The target is a DUF982 domain-containing protein from Rhodospirillales.

Target sequence: MTDPRFFEADQPIADAIACRDAVQRCYSGLCRCGQPERYALEAAVTVYRYHHPETPPAQAETIVSHWVAGPVRH

Starting binder sequence: MSTIAERIIFLIQRLLERGGDDELIIAAAMARTVLRYAKDNPELFSEEEKESLIKLGEKLAEKYPESTRERLIEIVKDPFEEFLKQ

A model of the two together, with the target as the first chain:
Amino acid sequence: MTDPRFFEADQPIADAIACRDAVQRCYSGLCRCGQPERYALEAAVTVYRYHHPETPPAQAETIVSHWVAGPVRH
Amino acid sequence: MSTIAERIIFLIQRLLERGGDDELIIAAAMARTVLRYAKDNPELFSEEEKESLIKLGEKLAEKYPESTRERLIEIVKDPFEEFLKQ
């Protein structure tokens, strides 16, 4: 029986990608339902802050706004 | 689905059926936000839809693992309590 190696503690990059994906899914899901952008953004920021509770609210809003501005960024 | 509330409730229910950690967090954030939207725009939500939102929040609180549930309760608790006081 091998000791299972859990890499969750060594997955900061995977956690960051999962956070961005969840944030974008939340925002787009609400927008598709007809939710005004302000409310969809608030929900997406809530998802972000769950993953990063140490981030100040204004900074979280800025980050999330960039993530949901569009699928293609240059 | 005919109203924003009905569409969001349906979406949240689908997320809860999936039950992944991300799906549960998204569902909680959506529930919190739609309750705030309903508070700001009460004419857009029927009494039946308001009741459905409350029941959905209770279901969210019951479904989660203990460690996740405490965080998710903090996300949704204040909006649900404030909504009930209207």

Nothing here is measured: all structures and outcomes are computed predictions.

## Mutant 1

The thing to know about the binder mutations Ile4 to Thr, Asp21 to Glu, Thr33 to Ser and Ala61 to Leu is that together they strengthen the predicted interaction. On binder helix 2, Thr33 rests against target Tyr39 and Ala43 and hydrogen-bonds to the Ala43 backbone. The smaller Ser instead bonds to target Gln35 and the Tyr39 backbone, suggesting that it fits better without the methyl group.

On helix 1, Thr4 keeps the contact with target Gly34 and adds a hydrogen bond to the Cys33 backbone. Binder Glu21 only grazes the target and Leu61 has no lasting contact. All four mutations carry forward into the incumbent, the best design so far.

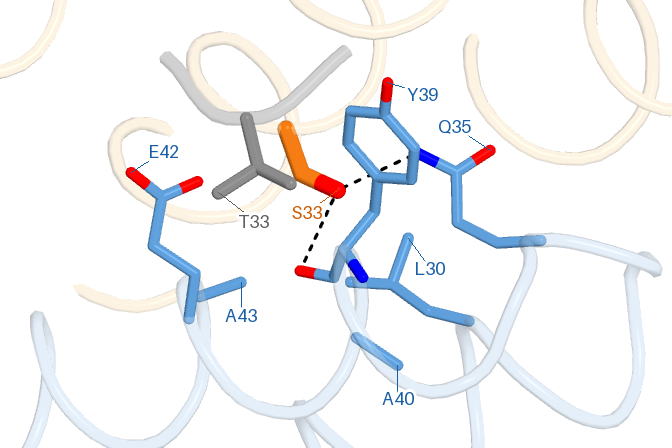
Thr33 to Ser, with the old side chain gray, the new one orange and target residues, including Gln35, Tyr39 and Ala43, blue. Throughout, dashed lines are the polar contacts of just the one model drawn; the text goes by what most predictions agree on, which may be fewer bonds.

## Mutant 2

The variant with Ser33 to Ile and Leu72 to Ile looks like a worse binder than the incumbent in the prediction. Ile33 lies against target Tyr39, Glu42 and Ala43, but has no hydroxyl and loses the serine's hydrogen bonds. On helix 4, Ile72 gives up the leucine's contact with target Tyr50. Binder Tyr37 and Asp40 also lose contacts, so the bulkier residue at 33 may disturb its neighbours.

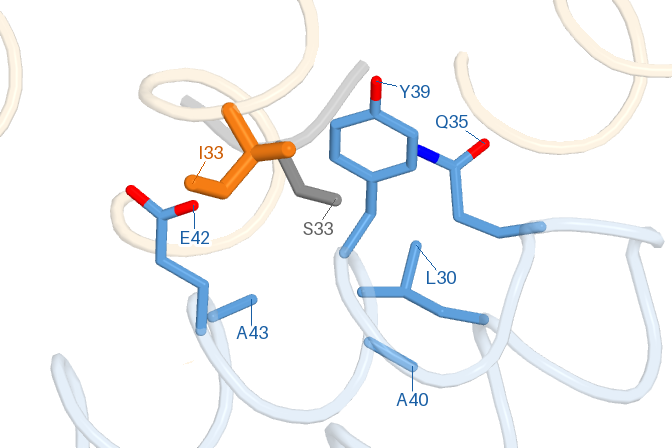
Ser33 to Ile, among target Gln35, Tyr39, Glu42 and Ala43.

## Mutant 3

Combining Tyr37 to Val, Asp40 to Ser, Asn41 to Ala and Leu72 to Gly appears to impair predicted binding. The ring of binder Tyr37 spans target Gln35, Pro36 and Tyr39, whereas Val reaches only Tyr39. Ser40 loses the aspartate's hydrogen bond to that tyrosine, Ala41 loses a glancing contact with it, and Gly72 has no side chain to offer target Tyr50. Every replacement is smaller, and the reduced coverage is the likely cost.

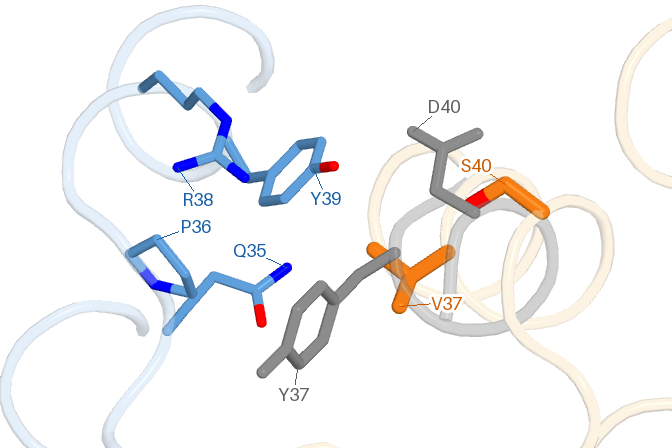
Tyr37 to Val and Asp40 to Ser, beside target Gln35, Pro36 and Tyr39.

## Mutant 4

The thing to know about Leu11 to Phe with Val34 to Ile is that the pair strengthens the modelled interaction. Binder position 11, on helix 1, sits against target Gly29 before and after, and position 34 still just brushes target Gln35. A flat ring may cover the helix surface left open by a glycine more fully, but the contacts alone do not explain the gain. Both mutations join the incumbent.

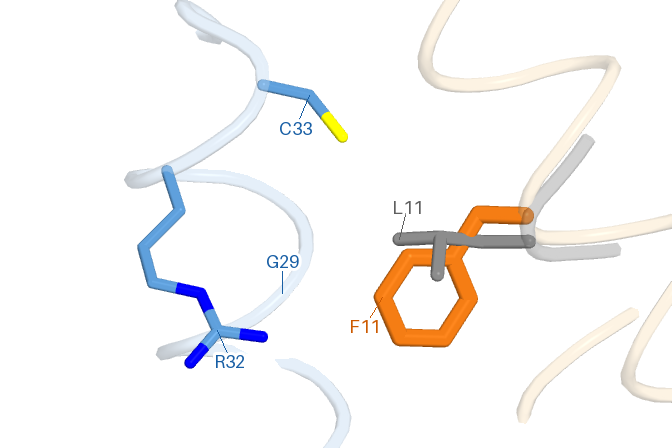
Leu11 to Phe, facing target Gly29, Arg32 and Cys33.

## Mutant 5

With Glu23 to Lys and Arg36 to Trp, the binder is predicted to be neither better nor worse than the incumbent. Helix 2 loses its salt bridges from Glu23 to target Arg25 and from Arg36 to target Glu42. Lys23 finds no stable partner, while Trp36 still leans on target Tyr39. These charge pairs may be worth little, or new contacts, such as binder Arg32 bonding to target Thr46, may compensate. Neither mutation is kept.

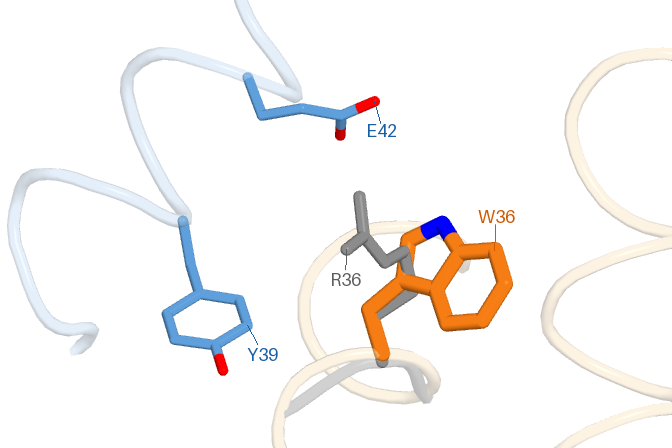
Arg36 to Trp, next to target Tyr39 and Glu42.

## Mutant 6

Arg36 to Gln with Asp40 to Phe appears to have essentially no effect on computed binding. The neutral Gln36 stays against target Tyr39 but cannot form the salt bridge to Glu42. Phe40 loses the aspartate's hydrogen bond to target Tyr39, although binder Asn41 picks one up, which may offset the loss. The charge at position 36 again seems dispensable, and the incumbent stands.

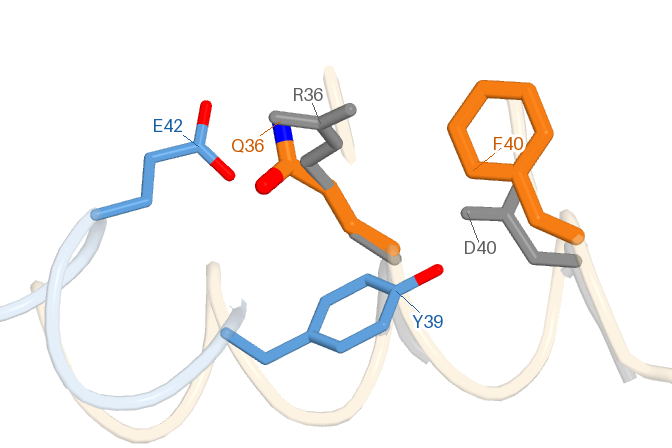
Arg36 to Gln and Asp40 to Phe, with target Tyr39 and Glu42.

## Mutant 7

Taken together, Arg7 to Glu, Ile8 to His, Phe11 to Ala and Arg36 to Lys weaken the predicted interaction. His8 gains a hydrogen bond to target Gln35 but loses the isoleucine's hydrophobic contact with Leu30, and Ala11 no longer covers target Gly29. Glu7 still touches target Cys33, and Lys36 preserves the salt bridge to Glu42. The probable cause is a thinner nonpolar face on binder helix 1.

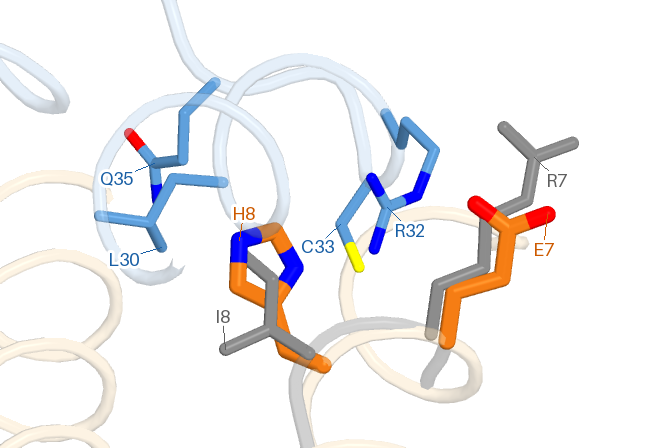
Ile8 to His and Arg7 to Glu, near target Leu30, Cys33 and Gln35.

## Mutant 8

The mutant carrying Phe11 to Tyr, Met30 to Trp, Tyr37 to Lys and Asp40 to His is modelled as a worse binder than the incumbent. On helix 2, Trp30 keeps the methionine's contacts with target Cys26, Gly29 and Leu30, adding Cys33 and a hydrogen bond to the Cys26 backbone. However, Tyr11 shifts from target Gly29 to Cys33, Lys37 bonds to target Gln35 but leaves Pro36, and His40 lets go of target Tyr39. Those losses may outweigh the gains, or the large indole may itself crowd the site.

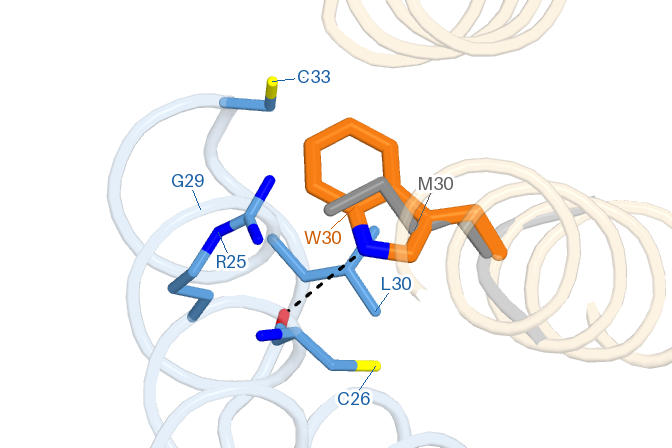
Met30 to Trp, against target Cys26, Gly29, Leu30 and Cys33.

## Mutant 9

The set of Glu23 to Asp, Met30 to Trp, Ser33 to Gln and Ile75 to Gln appears to impair predicted binding severely. Asp23 and Gln75 retain their respective target partners, Arg25 and Thr46. Trp30 again adds contacts while binder position 11 again comes off target Gly29. Gln33 lies on target Glu42 and Ala43 without the serine's hydrogen bonds, which suggests that polarity is not enough here and size matters too.

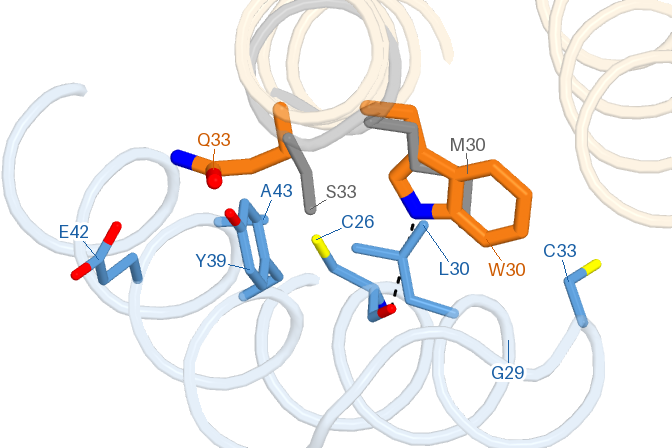
Met30 to Trp and Ser33 to Gln, with target Cys26, Gly29, Glu42 and Ala43.

## Mutant 10

The thing to know about Arg32 to Gln with Ile34 to Met is that the pair weakens the computed interaction. Binder Arg32 only skims target Glu42 and Thr46, whereas Gln settles against Thr46 and hydrogen-bonds to it. Met34, like Ile, hardly reaches target Gln35. These contacts do not account for the decline, though removing a positive charge near target Glu42 could contribute.

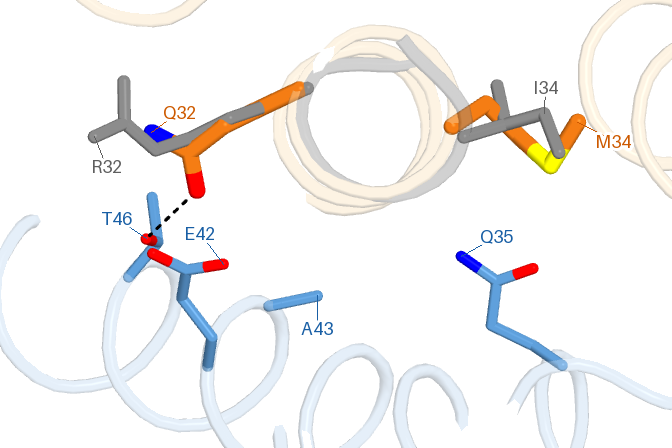
Arg32 to Gln and Ile34 to Met, near target Gln35, Glu42 and Thr46.

## Mutant 11

The variant with Asp22 to Asn, Met30 to Ala, Arg36 to Lys and Thr68 to Gly looks like a better binder in the prediction than the incumbent, which until now is mutant 4. On helix 2, Asn22 stays against target Ala22 and gains a hydrogen bond to His51. Ala30 touches only target Leu30, giving up Cys26 and Gly29, but binder Phe11 now reaches Leu30 too, perhaps using the vacated room.

Lys36 keeps the salt bridge to target Glu42, and loop position 68 has no stable contact either way. No single mutation can take the credit, and all four pass into the new incumbent.

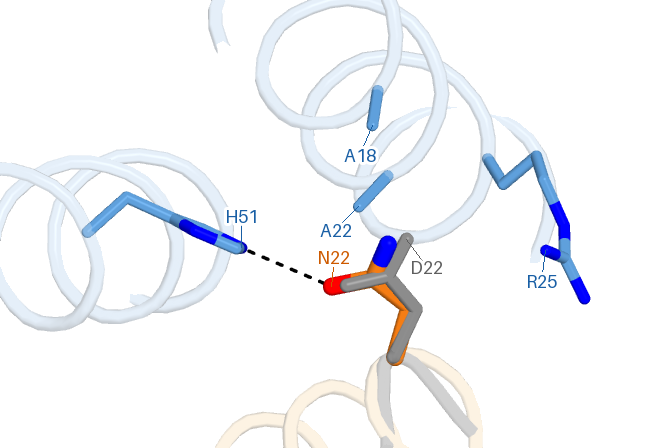
Asp22 to Asn, among target Ala18, Ala22, Arg25 and His51.

## Mutant 12

Arg14 to Glu, Glu23 to Asp, Asn41 to Lys and Tyr64 to Phe together appear to leave predicted binding about where it is. The shorter Asp23 still pairs with target Arg25. Binder positions 14 and 64 have no lasting target contact, and position 41 loses only a faint touch on target Tyr39. A similar result fits such a similar interface, and the incumbent is retained.

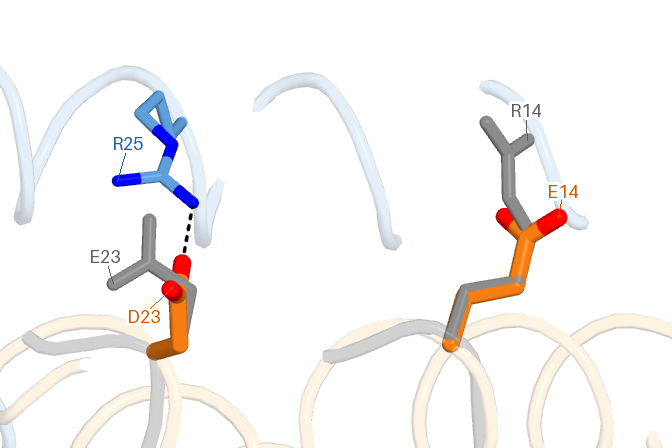
Glu23 to Asp and Arg14 to Glu, with target Arg25.

## Mutant 13

As a group, Leu15 to Arg, Arg32 to Leu, Ser33 to Thr and Asn41 to Ser greatly weaken the modelled interaction. Arg15 brings a positive charge close to target Arg25, and Leu32 removes the salt bridge that the arginine makes with target Glu42 in this incumbent. Thr33 presses on target Tyr39, Glu42 and Ala43 but, despite its hydroxyl, lacks the serine's hydrogen bonds. Ser41 loses only a marginal contact. Poorer charge matching and crowding at 33 plausibly add up.

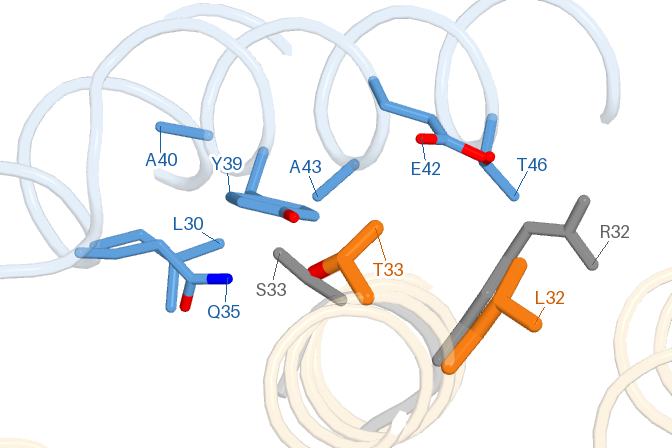
Ser33 to Thr and Arg32 to Leu, beside target Gln35, Tyr39, Glu42 and Thr46.

## Mutant 14

With Ile8 to Met, Glu23 to Tyr, Ile26 to Gln and Asp40 to Val, the design is expected to bind less well than the incumbent. Met8 keeps the same target partners, Leu30, Cys33 and Gln35. Binder Ile26 covers target Ala22, Arg25 and Cys26, but the polar Gln holds only Ala22. Tyr23 drops the salt bridge, Val40 drops the hydrogen bond to target Tyr39, and binder Asn22 parts from target His51. Helix 2 seems to loosen at both ends.

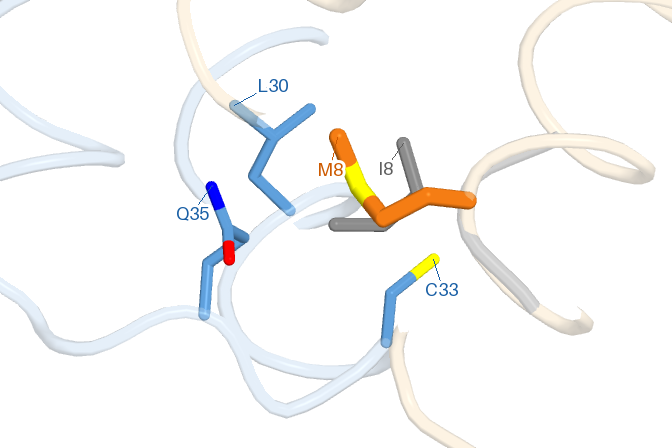
Ile8 to Met, facing target Leu30, Cys33 and Gln35.

## Mutant 15

Combining Phe11 to Met, Asn22 to Ser, Glu23 to Arg and Ala29 to Gln appears to impair computed binding. Met11 preserves the ring's contacts, but Ser22 loses the hydrogen bond to target His51, and Arg23 puts a like charge beside target Arg25. Gln29 trades target Ala43 for Val47 and a hydrogen bond to Thr46. Its length may push the surfaces apart, since binder Arg71 and Leu72 both lose contacts with target Tyr50.

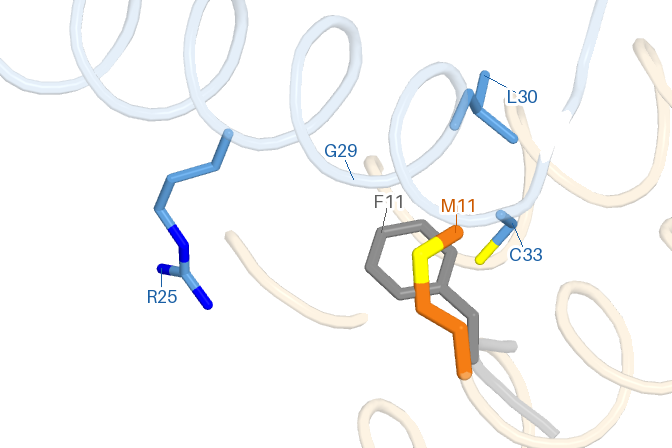
Phe11 to Met, against target Gly29, Leu30 and Cys33.

## Mutant 16

The thing to know about Phe11 to Tyr, Ile25 to Asp, Ile26 to Phe and Asp40 to Ser is that together they sharply weaken the predicted interaction. The binder cannot be placed reliably on the target, so its new contacts are unknown. In the incumbent, Ile25 lies on target Val47 and Tyr50, where burying a charge would probably be costly. Phe may also be too large for the site of Ile26, against target Ala22, Arg25 and Cys26.

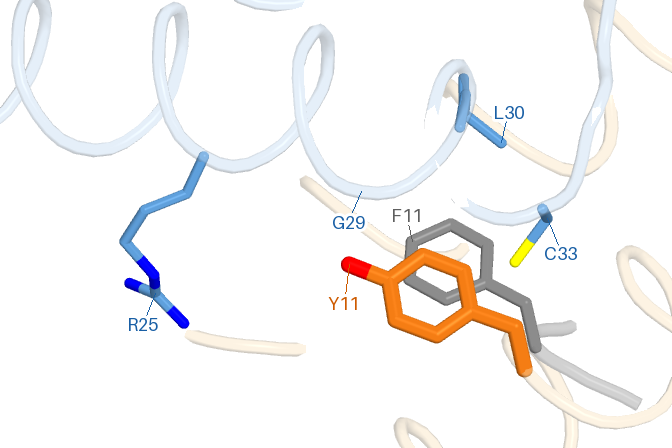
Phe11 to Tyr, with target Arg25, Gly29, Leu30 and Cys33.

## What the predictions favor

The best design overall is mutant 11, which also carries the mutations of mutants 1 and 4. It has a confidently modelled interface and is predicted to bind far better than the starting design.

Final binder sequence: MSTTAERIIFFIQRLLERGGENELIIAAAAARSILKYAKDNPELFSEEEKESLIKLGEKLLEKYPESGRERLIEIVKDPFEEFLKQ

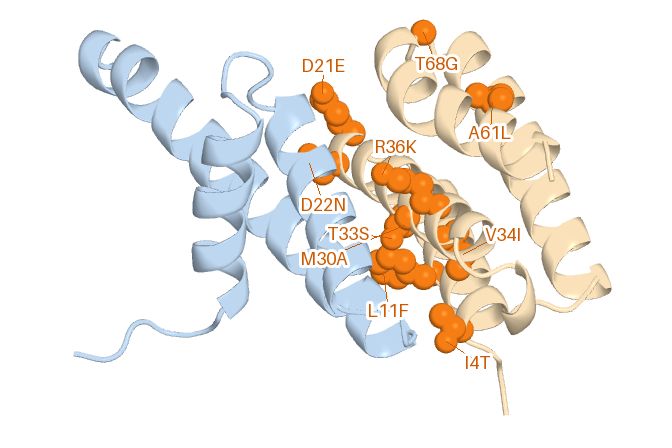
The whole final complex, with the target pale blue, the binder pale orange and the side chains that differ from the start as orange spheres.

Because the mutations come in groups, preferences at single positions are inferences. The predictions favor a nonpolar core of contacts: binder Ile8 and Phe11 over the target patch around Gly29, Leu30 and Cys33, Ile25 on target Val47 and Tyr50, and Ile26 on target Ala22 and Cys26. Binder Tyr37 and Leu72 extend this cover to target Pro36 and Tyr50, respectively.

In the middle of helix 2 they favor small side chains: Ala29, Ala30 and especially Ser33, with its hydrogen bonds to target Gln35 and Tyr39. Binder Thr4 and Asn22 supply further hydrogen bonds, and Arg32 complements target Glu42, while positions 23, 36 and 40 tolerate some change. The things to avoid are anything larger than Ser at 33, Trp at 30, shrinking or adding polarity to the large nonpolar contacts, and placing a positive charge right beside target Arg25.